# Walking a Nanobody Across a Ferredoxin-Domain Surface

The target is the 4Fe-4S ferredoxin iron-sulfur binding domain protein from *Geoglobus acetivorans*.

Target sequence: MTSERYLMVFPELCTGCRECEIACSLKHDGVVGYQKSRIRIIRDVFEGMEIPVVCMQCIDAPCMNSCRVEAIYVDERGAKIIDYERCIGCRRCIVVCPLGANFLNPETGKPIKCDLCGGDPVCAEFCSTGAIRYLSPEEINSEELRLASRNYIKALIEREM

Starting nanobody, the first template, numbered straight along the chain as shown: QVQLVESGGGLVQAGGSLRLSCAASGYTEGITLVGWFRQAPGKEREGVAAMTVPKGPTLYADSVKGRFTISRDKGKNTVYLQMDSLKPEDTATYYCAAKDPDLLLEEFFQWGQGTQVTVSS

Modelled complex:
């Protein structure tokens, strides 16, 4: 059976503490750096909210479909992983992401995105309010969860306007 | 503001153990994250261990996982780093760090002065 856990974002619970960014950059790079984090907290000044922006591991992933060197593959959890031995750094995957959740690593000049930390996402672990959760389908089956997902997408679109 | 003072560094032989302490004073009530970092000469300061306050989830660098343990004594406003099975590669200045999201938006951490750890073969 395939792994079925997903990151869910509840922006109304986010306080903007940015501890998820600290944990993510420490986990992947051993240093703290907002520009090295694969999750970014974006402040919506007009709504007074903090919005965690992170890859949602799309089933039909635009980033994977756009990659001309086929450097993005699907792991056993359904996560879309960049193979840095194949990646040429063209950054097309950053441009095509509809959520703006693929980022540039300034030290390597190559894209970075969430890889679910191999099944143990530190951003969810370090989130004290529950704004970021790592859930199975058994935990998602409710109208309330579907509405929360819709609200997150709406919030992401509106921050660009 | 918070002040952080590290202690417990020194010279130790490979395979030995050392416990670092970080005493926090001043405005400690807003701290949500504490950690230990280290810096060897000519290298970038790197994260060694972090934990949330008060819940306590922890994160360790791969190079120290299983050998180092971060903990705290909330009654004494003190954070510890227990370092076991020390290697020469662990030689560095070790810094205590604390985060209060309300105080320093541009900087992630407030830092201590550092304590030297030297591991000889």
């Amino acid at each position: 059976m395939t792994s079925e856990r997903y990151l869910m974002v509840f922006p109304e619970l986010c306080t903007g503490c940015r501890e998820c960014e600290i944990a993510c950059s420490l986990k992947h790079d051993g240093v703290v750096g907002y520009q090295k984090s694969r999750i970014r907290i974006i402040r919506d000044v007009f709504e007074g909210m903090e919005i965690p922006v992170v890859c949602m591991q799309c089933i039909d992933a635009p980033c994977m479909n756009s990659c001309r060197v086929e450097a993005i593959y699907v792991d056993e959890r359904g996560a879309k992983i960049i193979d840095y031995e194949r990646c040429i750094g063209c950054r097309r995957c950053i441009v095509v992401c509809p959520l703006g959740a693929n980022f540039l690593n300034p030290e390597t000049g190559k894209p970075i995105k969430c890889d679910l930390c191999g099944g143990d996402p530190v951003c969810a672990e370090f989130c004290s309010t529950g704004a970021i959760r790592y859930l199975s389908p058994e935990e998602i089956n409710s109208e309330e969860l579907r509405l929360a997902s819709r609200n997150y997408i709406k919030a992401l679109i509106e921050r660009e306007m | 503001q918070v002040q952080l003072v590290e202690s417990g560094g020194g010279l130790v032989q490979a395979g030995g153990s050392l416990r670092l302490s970080c005493a926090a004073s001043g405005y400690t009530e807003g701290i949500t994250l504490v950690g230990w970092f280290r810096q060897a000469p000519g290298k970038e300061r790197e994260g060694v261990a972090a934990m949330t306050v008060p819940k306590g989830p922890t994160l360790y660098a791969d190079s120290v996982k299983g050998r180092f343990t971060i903990s705290r004594d909330k009654g004494k406003n003190t954070v510890y780093l227990q370092m076991d099975s020390l290697k020469p590669e662990d030689t560095a200045t070790y810094y205590c760090a604390a985060k209060d999201p309300d105080l320093l938006l541009e900087e992630f951490f407030q830092w201590g002065q550092g304590t030297q750890v030297t591991v000889s073969s």

All structures and binding effects described here were computed; none was measured.

## Step 1: Thr32→Ala + Thr52→Tyr + Thr58→Gln + Phe109→Tyr

In the template, Thr32 in CDR1 hydrogen-bonded to the target's Glu19. In CDR2, Thr52 packed against target Phe126, while Thr58 only grazed target Glu125 and Phe126. Phe109, in CDR3, rested on target Ile22 and Val32. This step swapped all four.

The predicted effect was strongly negative, and the template stayed as it was. The model could not place the variant reliably, so its new contacts are unknown. One possible contributor is Tyr109, which brings a polar hydroxyl to a spot where Phe109 had met greasy target residues.

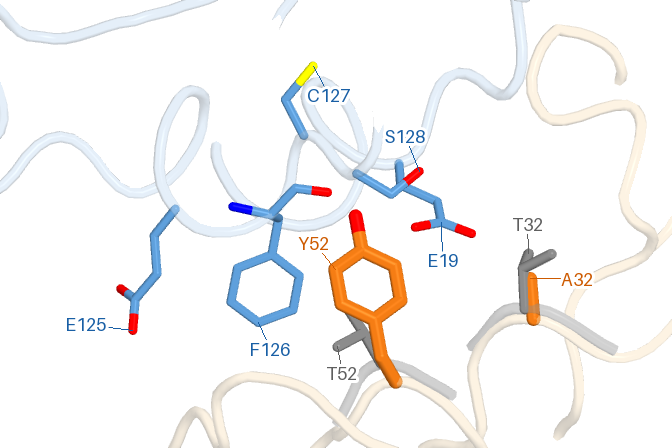
Thr52→Tyr and Thr32→Ala, with old side chains gray, new ones orange and target residues Glu19, Glu125, Phe126, Cys127 and Ser128 blue; the variant is laid onto the earlier design's pose. Each close-up shows one of several predicted models, with close polar atoms joined by dashes; only those that persist from model to model count as bonds in the text.

## Step 2: Lys99→Tyr + Pro101→Gly + Phe108→Trp + Phe109→Ile

All four swaps fell in CDR3. Lys99 used its side chain to hydrogen-bond to the backbone of target Cys17 and also lay against target Ile22. Pro101 covered Cys17. Phe108 nestled among target Ile22, Val32, Gly33 and Tyr34, next to Phe109 on Ile22 and Val32.

Again the predicted effect was strongly negative, so none of these swaps was kept. No trustworthy placement emerged, and the four cannot be told apart. Gly101 may have hurt, since it has no side chain with which to cover Cys17.

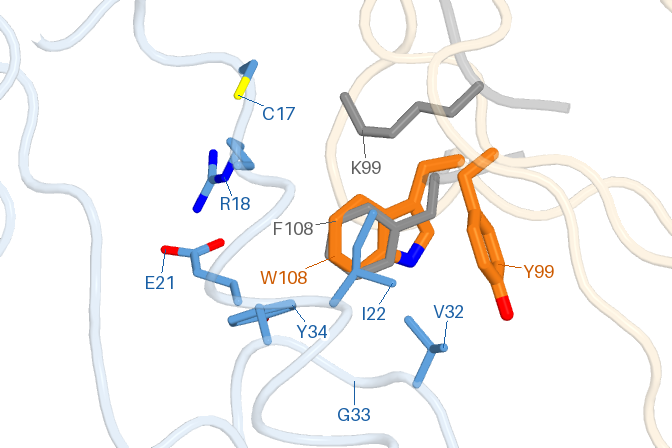
Phe108→Trp and Lys99→Tyr near target residues Cys17, Arg18, Glu21, Ile22, Val32, Gly33 and Tyr34.

## Step 3: Leu105→Arg

Leu105, also in CDR3, came only marginally near target Arg18 and Tyr34. Here it was swapped alone, so any change can be traced to this position.

The predicted effect was positive, and Arg105 entered the template. Its backbone hydrogen-bonded to target Arg18, while its side chain hydrogen-bonded to the backbone of target Ile41 and formed a salt bridge with target Glu50. It also packed against target Arg18 and Arg43, despite sharing their positive charge. Nearby, Phe108 gained contact with Arg18, and Pro101 lost Cys17. Arginine's length and charge probably explain the gain, because leucine can form neither the salt bridge nor a side-chain hydrogen bond.

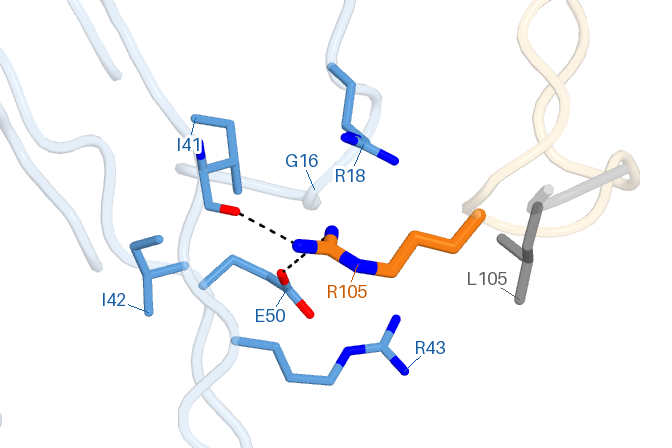
Leu105→Arg near target residues Gly16, Arg18, Ile41, Ile42, Arg43 and Glu50.

## Step 4: Thr32→Tyr + Leu33→Lys + Pro57→Tyr + Arg105→Leu

One swap here returned position 105 to leucine, removing the polar links just described. The others changed Thr32, hydrogen-bonded to target Glu19; its CDR1 neighbor Leu33, packed against target Glu19 and Phe126; and Pro57 in CDR2, which lay on target Glu125 and Phe126.

The computed result was strongly negative, and the template kept its Arg105. The variant had no dependable pose to inspect. Losing Arg105 was probably part of the cost, since step 3 had tested that position alone; the shares of the other three remain unknown.

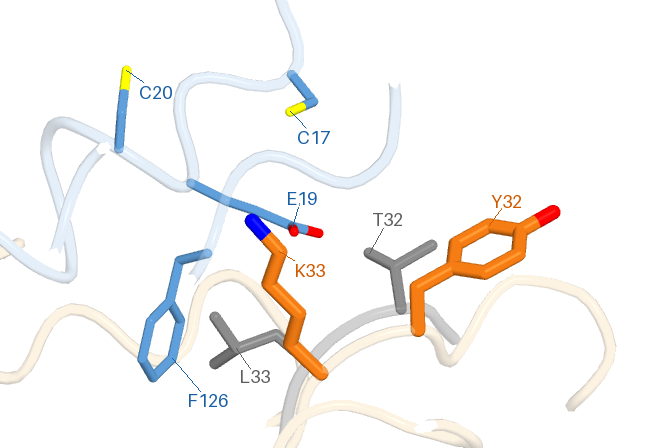
Leu33→Lys and Thr32→Tyr near target residues Cys17, Glu19, Cys20 and Phe126, with the variant laid onto the earlier design's pose.

## Step 5: Leu33→Arg + Ala50→Tyr + Thr52→Arg + Arg105→His

Leu33 still sat against target Glu19 and Phe126, and Thr52 against Phe126. Ala50, in CDR2, made only slight contact with target Leu26 and Phe126. Arg105 held its links to target Arg18, Ile41 and Glu50.

A strongly negative effect was predicted, and the template was unchanged. This time the new contacts could be read. Arg33 formed a salt bridge with Glu19, and Tyr50 hydrogen-bonded to the same residue while packing against target Ile22, Leu26 and Phe126. Arg52 moved to target Ser128. His105, however, came near only Tyr34. Elsewhere, Thr32 lost Glu19, Glu44 lost its salt bridge with target Lys36, and Lys99 lost the Cys17 backbone. Histidine is shorter than arginine, so the loss of Arg105's network may have outweighed the gains at Glu19.

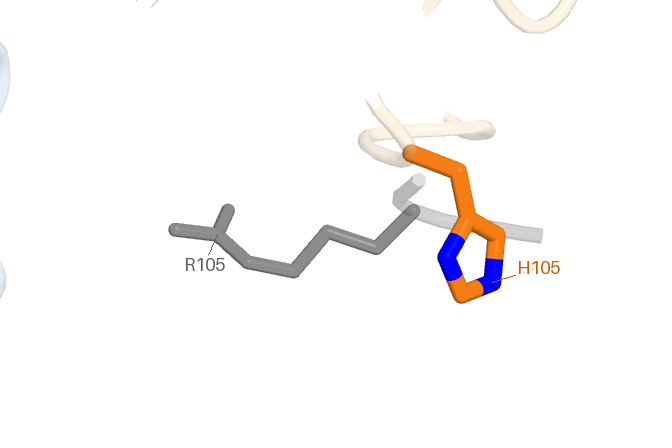
Arg105→His, with the old binder laid onto the new pose and no target residue close enough to be drawn.

## Step 6: Thr52→Ser + Pro54→Lys + Pro57→Thr + Lys99→Asn

Three swaps lay in CDR2: Thr52, against target Phe126; Pro54, with no steady target contact; and Pro57, on target Glu125 and Phe126. The fourth replaced Lys99 in CDR3, which hydrogen-bonded to the Cys17 backbone and touched target Ile22.

The predicted effect was positive, and all four swaps joined the template. Ser52 kept Phe126 and hydrogen-bonded to target Glu19. Lys54 reached target Ser128. Thr57 kept both of proline's contacts and added a side-chain hydrogen bond to the Glu125 backbone, as did the neighboring Lys55. Asn99 kept Ile22 but not the Cys17 bond, and Thr32 traded its hydrogen bond to Glu19 for packing against Glu19 and Cys17. Small polar side chains in CDR2 may have helped by adding hydrogen bonds without giving up Phe126, but the swaps were never separated.

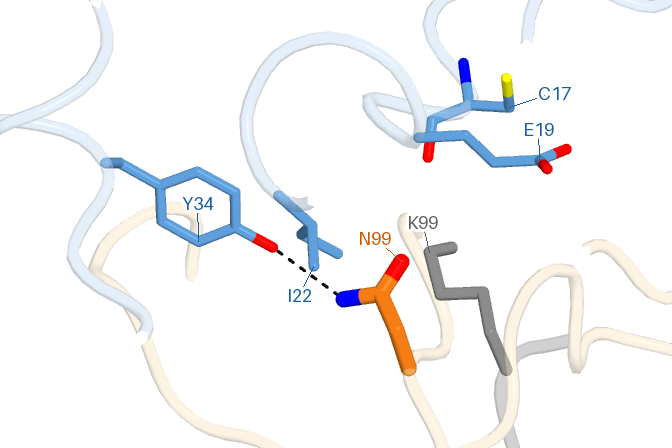
Lys99→Asn near target residues Cys17, Glu19, Ile22 and Tyr34.

## Step 7: Thr32→Ala + Lys55→Arg + Leu59→Tyr + Phe109→Gly

Thr32 now packed against target Cys17 and Glu19. Lys55 hydrogen-bonded to the backbones of target Glu125 and Cys127 and lay on Ser128. Leu59, at the far end of CDR2, covered target Ala23, Leu26, Lys27 and Phe126, while Phe109 sat on Ile22 and Val32.

The outcome was strongly negative by prediction, and the template carried on without these swaps. The model did not settle on a believable arrangement. Gly109 is one likely weakness, as it offers no side chain to Ile22 or Val32.

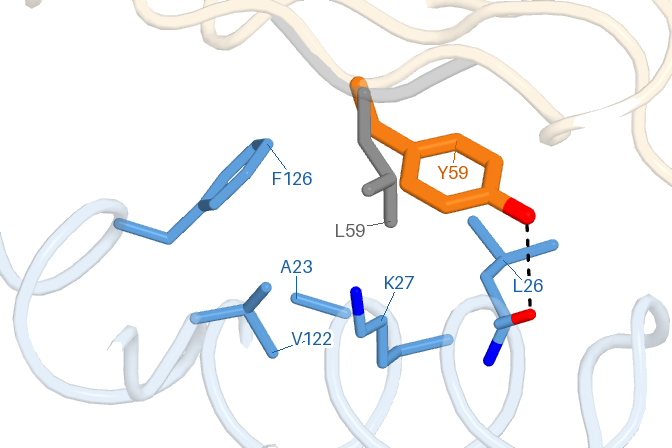
Leu59→Tyr near target residues Ala23, Leu26, Lys27, Val122 and Phe126.

## Step 8: Thr32→Leu + Ser52→Phe + Thr58→Ile + Pro101→Asp

Thr32 held its place on target Cys17 and Glu19. Ser52 hydrogen-bonded to Glu19 and packed against Phe126, which Thr58 just reached. Pro101 was back on Cys17.

The predicted effect was strongly negative, leaving the template intact. Contacts could not be assigned with any confidence. Phe52 may have contributed, because its side chain cannot replace serine's hydrogen bond to Glu19.

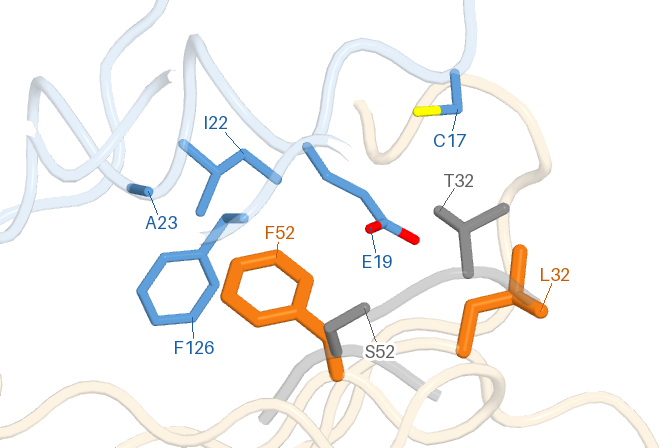
Ser52→Phe and Thr32→Leu near target residues Cys17, Glu19, Ile22, Ala23 and Phe126.

## Step 9: Thr32→His + Pro101→Leu + Leu104→Pro + Phe109→Leu

Position 32 changed again, from a threonine packed against target Cys17 and Glu19. In CDR3, Pro101 lay on Cys17, Leu104 had no steady target contact, and Phe109 covered Ile22 and Val32.

The predicted effect was positive, and the template took up all four swaps. His32 met the same two residues as threonine had. Leu101 kept Cys17 and added target Arg18, Pro104 still touched nothing steadily, and Leu109 kept Val32 but gave up Ile22. Asn99 also lost Ile22. Arg105 no longer sat close to the like-charged Arg43, and that relief may have helped, though the contacts do not show which swap mattered.

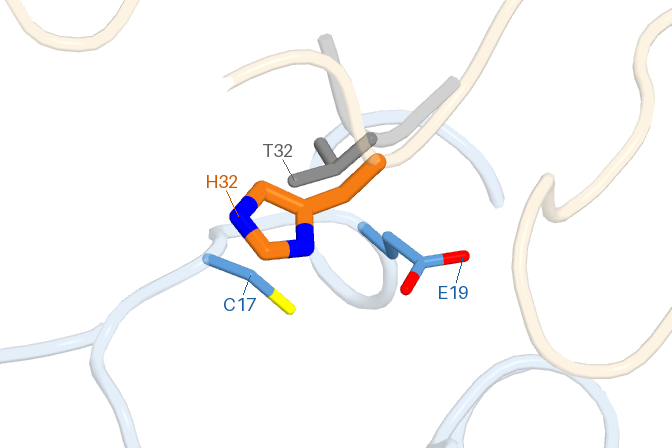
Thr32→His near target residues Cys17 and Glu19.

## Step 10: His32→Asn + Leu33→Arg + Lys55→Arg + Leu101→Gln

His32 and Leu101 were swapped from the contacts just described. Leu33 packed against target Glu19, Ile22 and Phe126, and Lys55 hydrogen-bonded to the backbones of target Ala124, Glu125 and Cys127 while lying on Ser128.

The prediction was strongly negative, and the template did not change. The binder shifted on the target. Arg33 formed a salt bridge with Glu19, and Arg55 formed salt bridges with target Asp120 and Glu125, but Asn32 moved to Ser128 and Gln101 only skirted Thr15 and Ser128. In the framework, Phe37 lost target Leu26 and Val32, and Glu44 lost Val31. The new charge pairs probably did not repay the lost greasy packing.

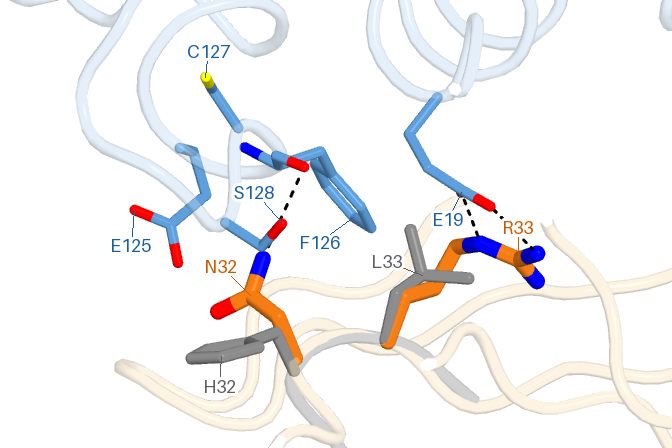
Leu33→Arg and His32→Asn near target residues Glu19, Glu125, Phe126, Cys127 and Ser128, with the old binder laid onto the new pose.

## Step 11: Phe108→Leu

Phe108 had the widest reach in CDR3, touching target Arg18, Glu21, Ile22, Val32, Gly33 and Tyr34. It was the only residue swapped.

The predicted effect was neutral, so the template kept phenylalanine. Leu108 held every one of those contacts except Gly33. Both side chains are greasy, which probably explains why leucine could stand in.

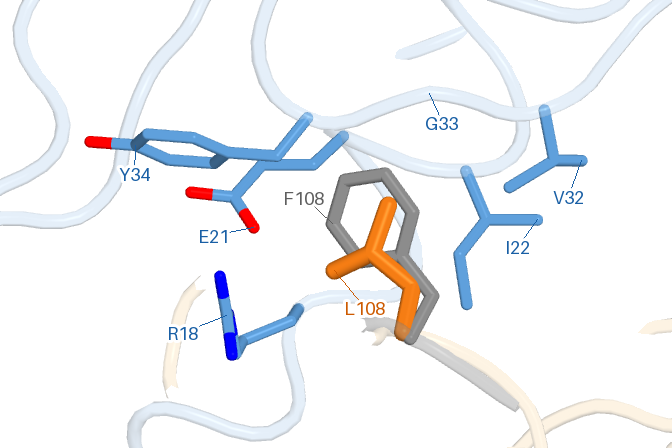
Phe108→Leu near target residues Arg18, Glu21, Ile22, Val32, Gly33 and Tyr34.

## Step 12: His32→Tyr + Thr57→Lys + Asn99→Phe + Leu109→Met

His32 lay on target Cys17 and Glu19, and Leu109 on Val32. Thr57 hydrogen-bonded to the Glu125 backbone and packed against Glu125 and Phe126. Asn99 now hydrogen-bonded to the Cys17 backbone.

A strongly negative effect was predicted, and the template remained in place. Tyr32 and Met109 matched the old contacts. Lys57 kept only Glu125, while Phe99 packed against Cys17, Arg18 and Ile22. Glu44 lost Val31, Arg105 lost its backbone bond to Arg18, and Phe108 lost Arg18. Phe99 may be partly responsible: it is bulkier than asparagine, and its side chain cannot make the hydrogen bond to Cys17.

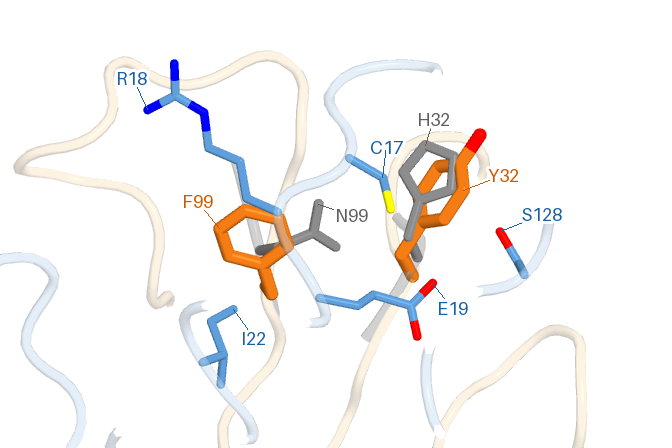
Asn99→Phe and His32→Tyr near target residues Cys17, Arg18, Glu19, Ile22 and Ser128.

## Step 13: Thr57→Ala + Asp102→Gly + Glu106→Asp + Phe108→Leu

Thr57 and Phe108 were in the contacts already described. Asp102 touched nothing steadily, and Glu106 came only slightly near target Tyr34; both are in CDR3.

The predicted effect was neutral, and the template was retained. Ala57 still packed against Glu125 and Phe126 but lost the hydrogen bond, and Lys55 lost its own bond to the Glu125 backbone. Leu108 gave up Glu21 and Gly33. Gly102 remained idle, and Asp106 skimmed Tyr34 and Gln35. Alanine's small greasy side chain may be enough to keep the packing at 57, though offsetting effects among the four cannot be excluded.

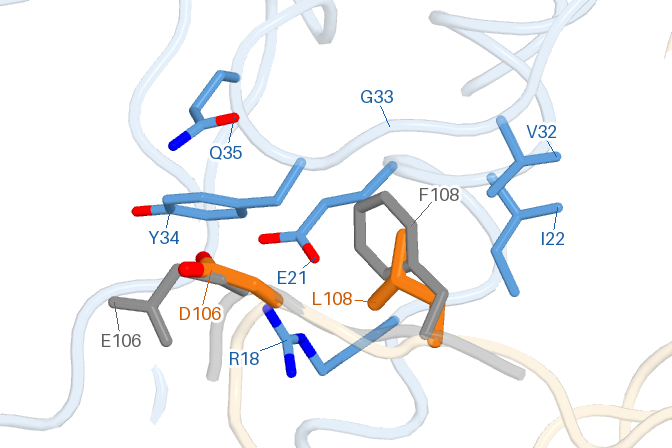
Phe108→Leu and Glu106→Asp near target residues Arg18, Glu21, Ile22, Val32, Gly33, Tyr34 and Gln35.

## Step 14: His32→Pro + Ser52→Leu + Thr58→Phe + Leu59→Ile

His32 packed against target Cys17 and Glu19, Ser52 hydrogen-bonded to Glu19 beside Phe126, Thr58 lightly met Phe126, and Leu59 covered Leu26, Lys27 and Phe126.

The predicted effect was strongly negative, and the template held. With no reliable pose, blame cannot be divided. Leu52 is one suspect, since it cannot hydrogen-bond to Glu19 through its side chain.

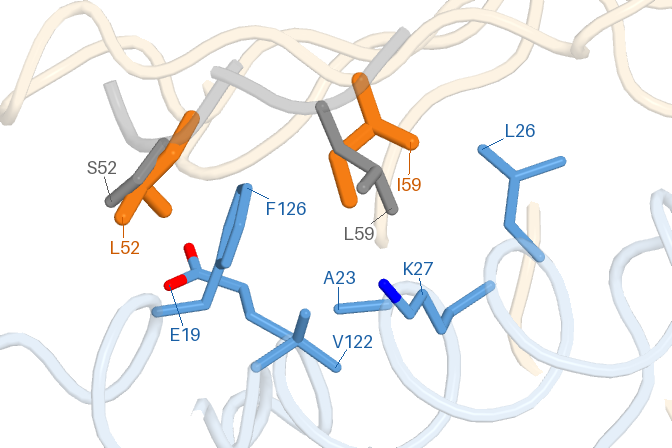
Leu59→Ile and Ser52→Leu near target residues Glu19, Ala23, Leu26, Lys27, Val122 and Phe126.

## Step 15: Ala50→Glu + Met51→Phe + Ser52→Glu + Val53→Ala

This stretch of CDR2 included Ser52 with its links to Glu19 and Phe126. Ala50 had slight contact with target Leu26 and Phe126, Met51 with Phe126, and Val53 with Glu19.

The computed effect was strongly negative, and the template stood. The pose moved: Glu50 packed against Ile22, Ala23 and Phe126, and Glu52 kept Phe126 but lost the hydrogen bond to Glu19. Phe51 stayed marginal, and Ala53 touched nothing steadily. His32 lost Cys17 and Glu19, Leu33 lost Glu19, and Leu59 gained Val122. Two added negative charges near Glu19 probably caused repulsion.

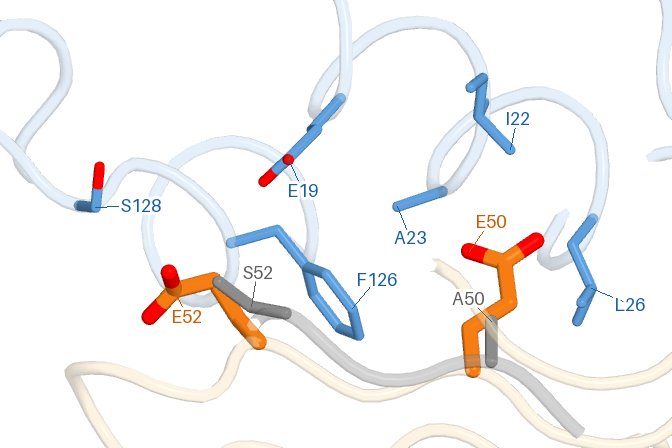
Ala50→Glu and Ser52→Glu near target residues Glu19, Ile22, Ala23, Leu26, Phe126 and Ser128.

## The resulting design

The best design was the template formed at step 9, carrying the swaps from steps 3, 6 and 9. Its predicted gain over the starting nanobody was large.

Final nanobody: QVQLVESGGGLVQAGGSLRLSCAASGYTEGIHLVGWFRQAPGKEREGVAAMSVKKGTTLYADSVKGRFTISRDKGKNTVYLQMDSLKPEDTATYYCAANDLDLPREEFLQWGQGTQVTVSS

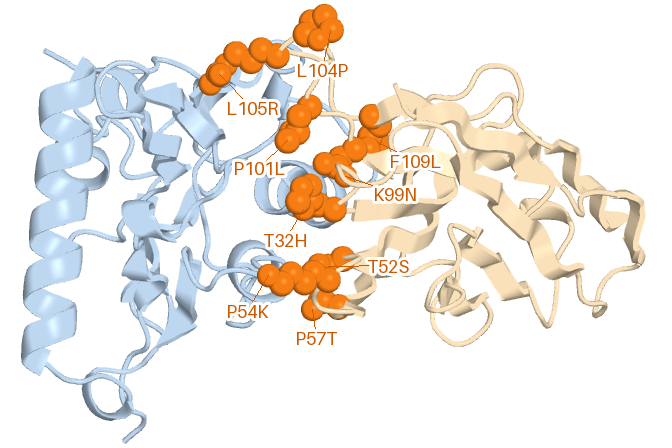
The whole final complex, with the target pale blue, the binder pale orange and the side chains that differ from the start shown as orange spheres.

## What this target wants from a binder

The predictions favor a greasy core edged with selected polar contacts. Leu33 and Leu59 cover the patch around target Ile22, Leu26 and Phe126, joined by framework Phe37 on Leu26 and Val32. Lysine or arginine at 33, and tyrosine or isoleucine at 59, appeared only in losing combinations. Position 108 needs a broad greasy side chain; phenylalanine and leucine were interchangeable when tested alone. At 109, leucine sufficed on Val32.

The clearest single lesson is arginine at 105, which ties CDR3 to target Arg18 and the Ile41 backbone, and in the final model also to Tyr34. Leucine there was worse, and histidine came only in a losing group.

In CDR2, small polar residues look suitable: serine at 52 for Glu19, and threonine at 57 for the Glu125 backbone, although alanine at 57 was tolerated within a neutral group. Lysines at 54 and 55 suit the edge near Ser128. In CDR3, asparagine at 99 can bond to the Cys17 backbone, and leucine at 101 covers Cys17 and Arg18. Histidine at 32 fits beside Cys17 and Glu19, but its own contribution was never isolated.

The predictions advise against bulky or acidic residues at 52, aromatic ones at 99, and glycine at 101 or 109. Those warnings come from grouped swaps, so they are leads to test singly. A new salt bridge is also no guarantee: arginine at 33 paired with Glu19 twice, and both designs were predicted to be much worse.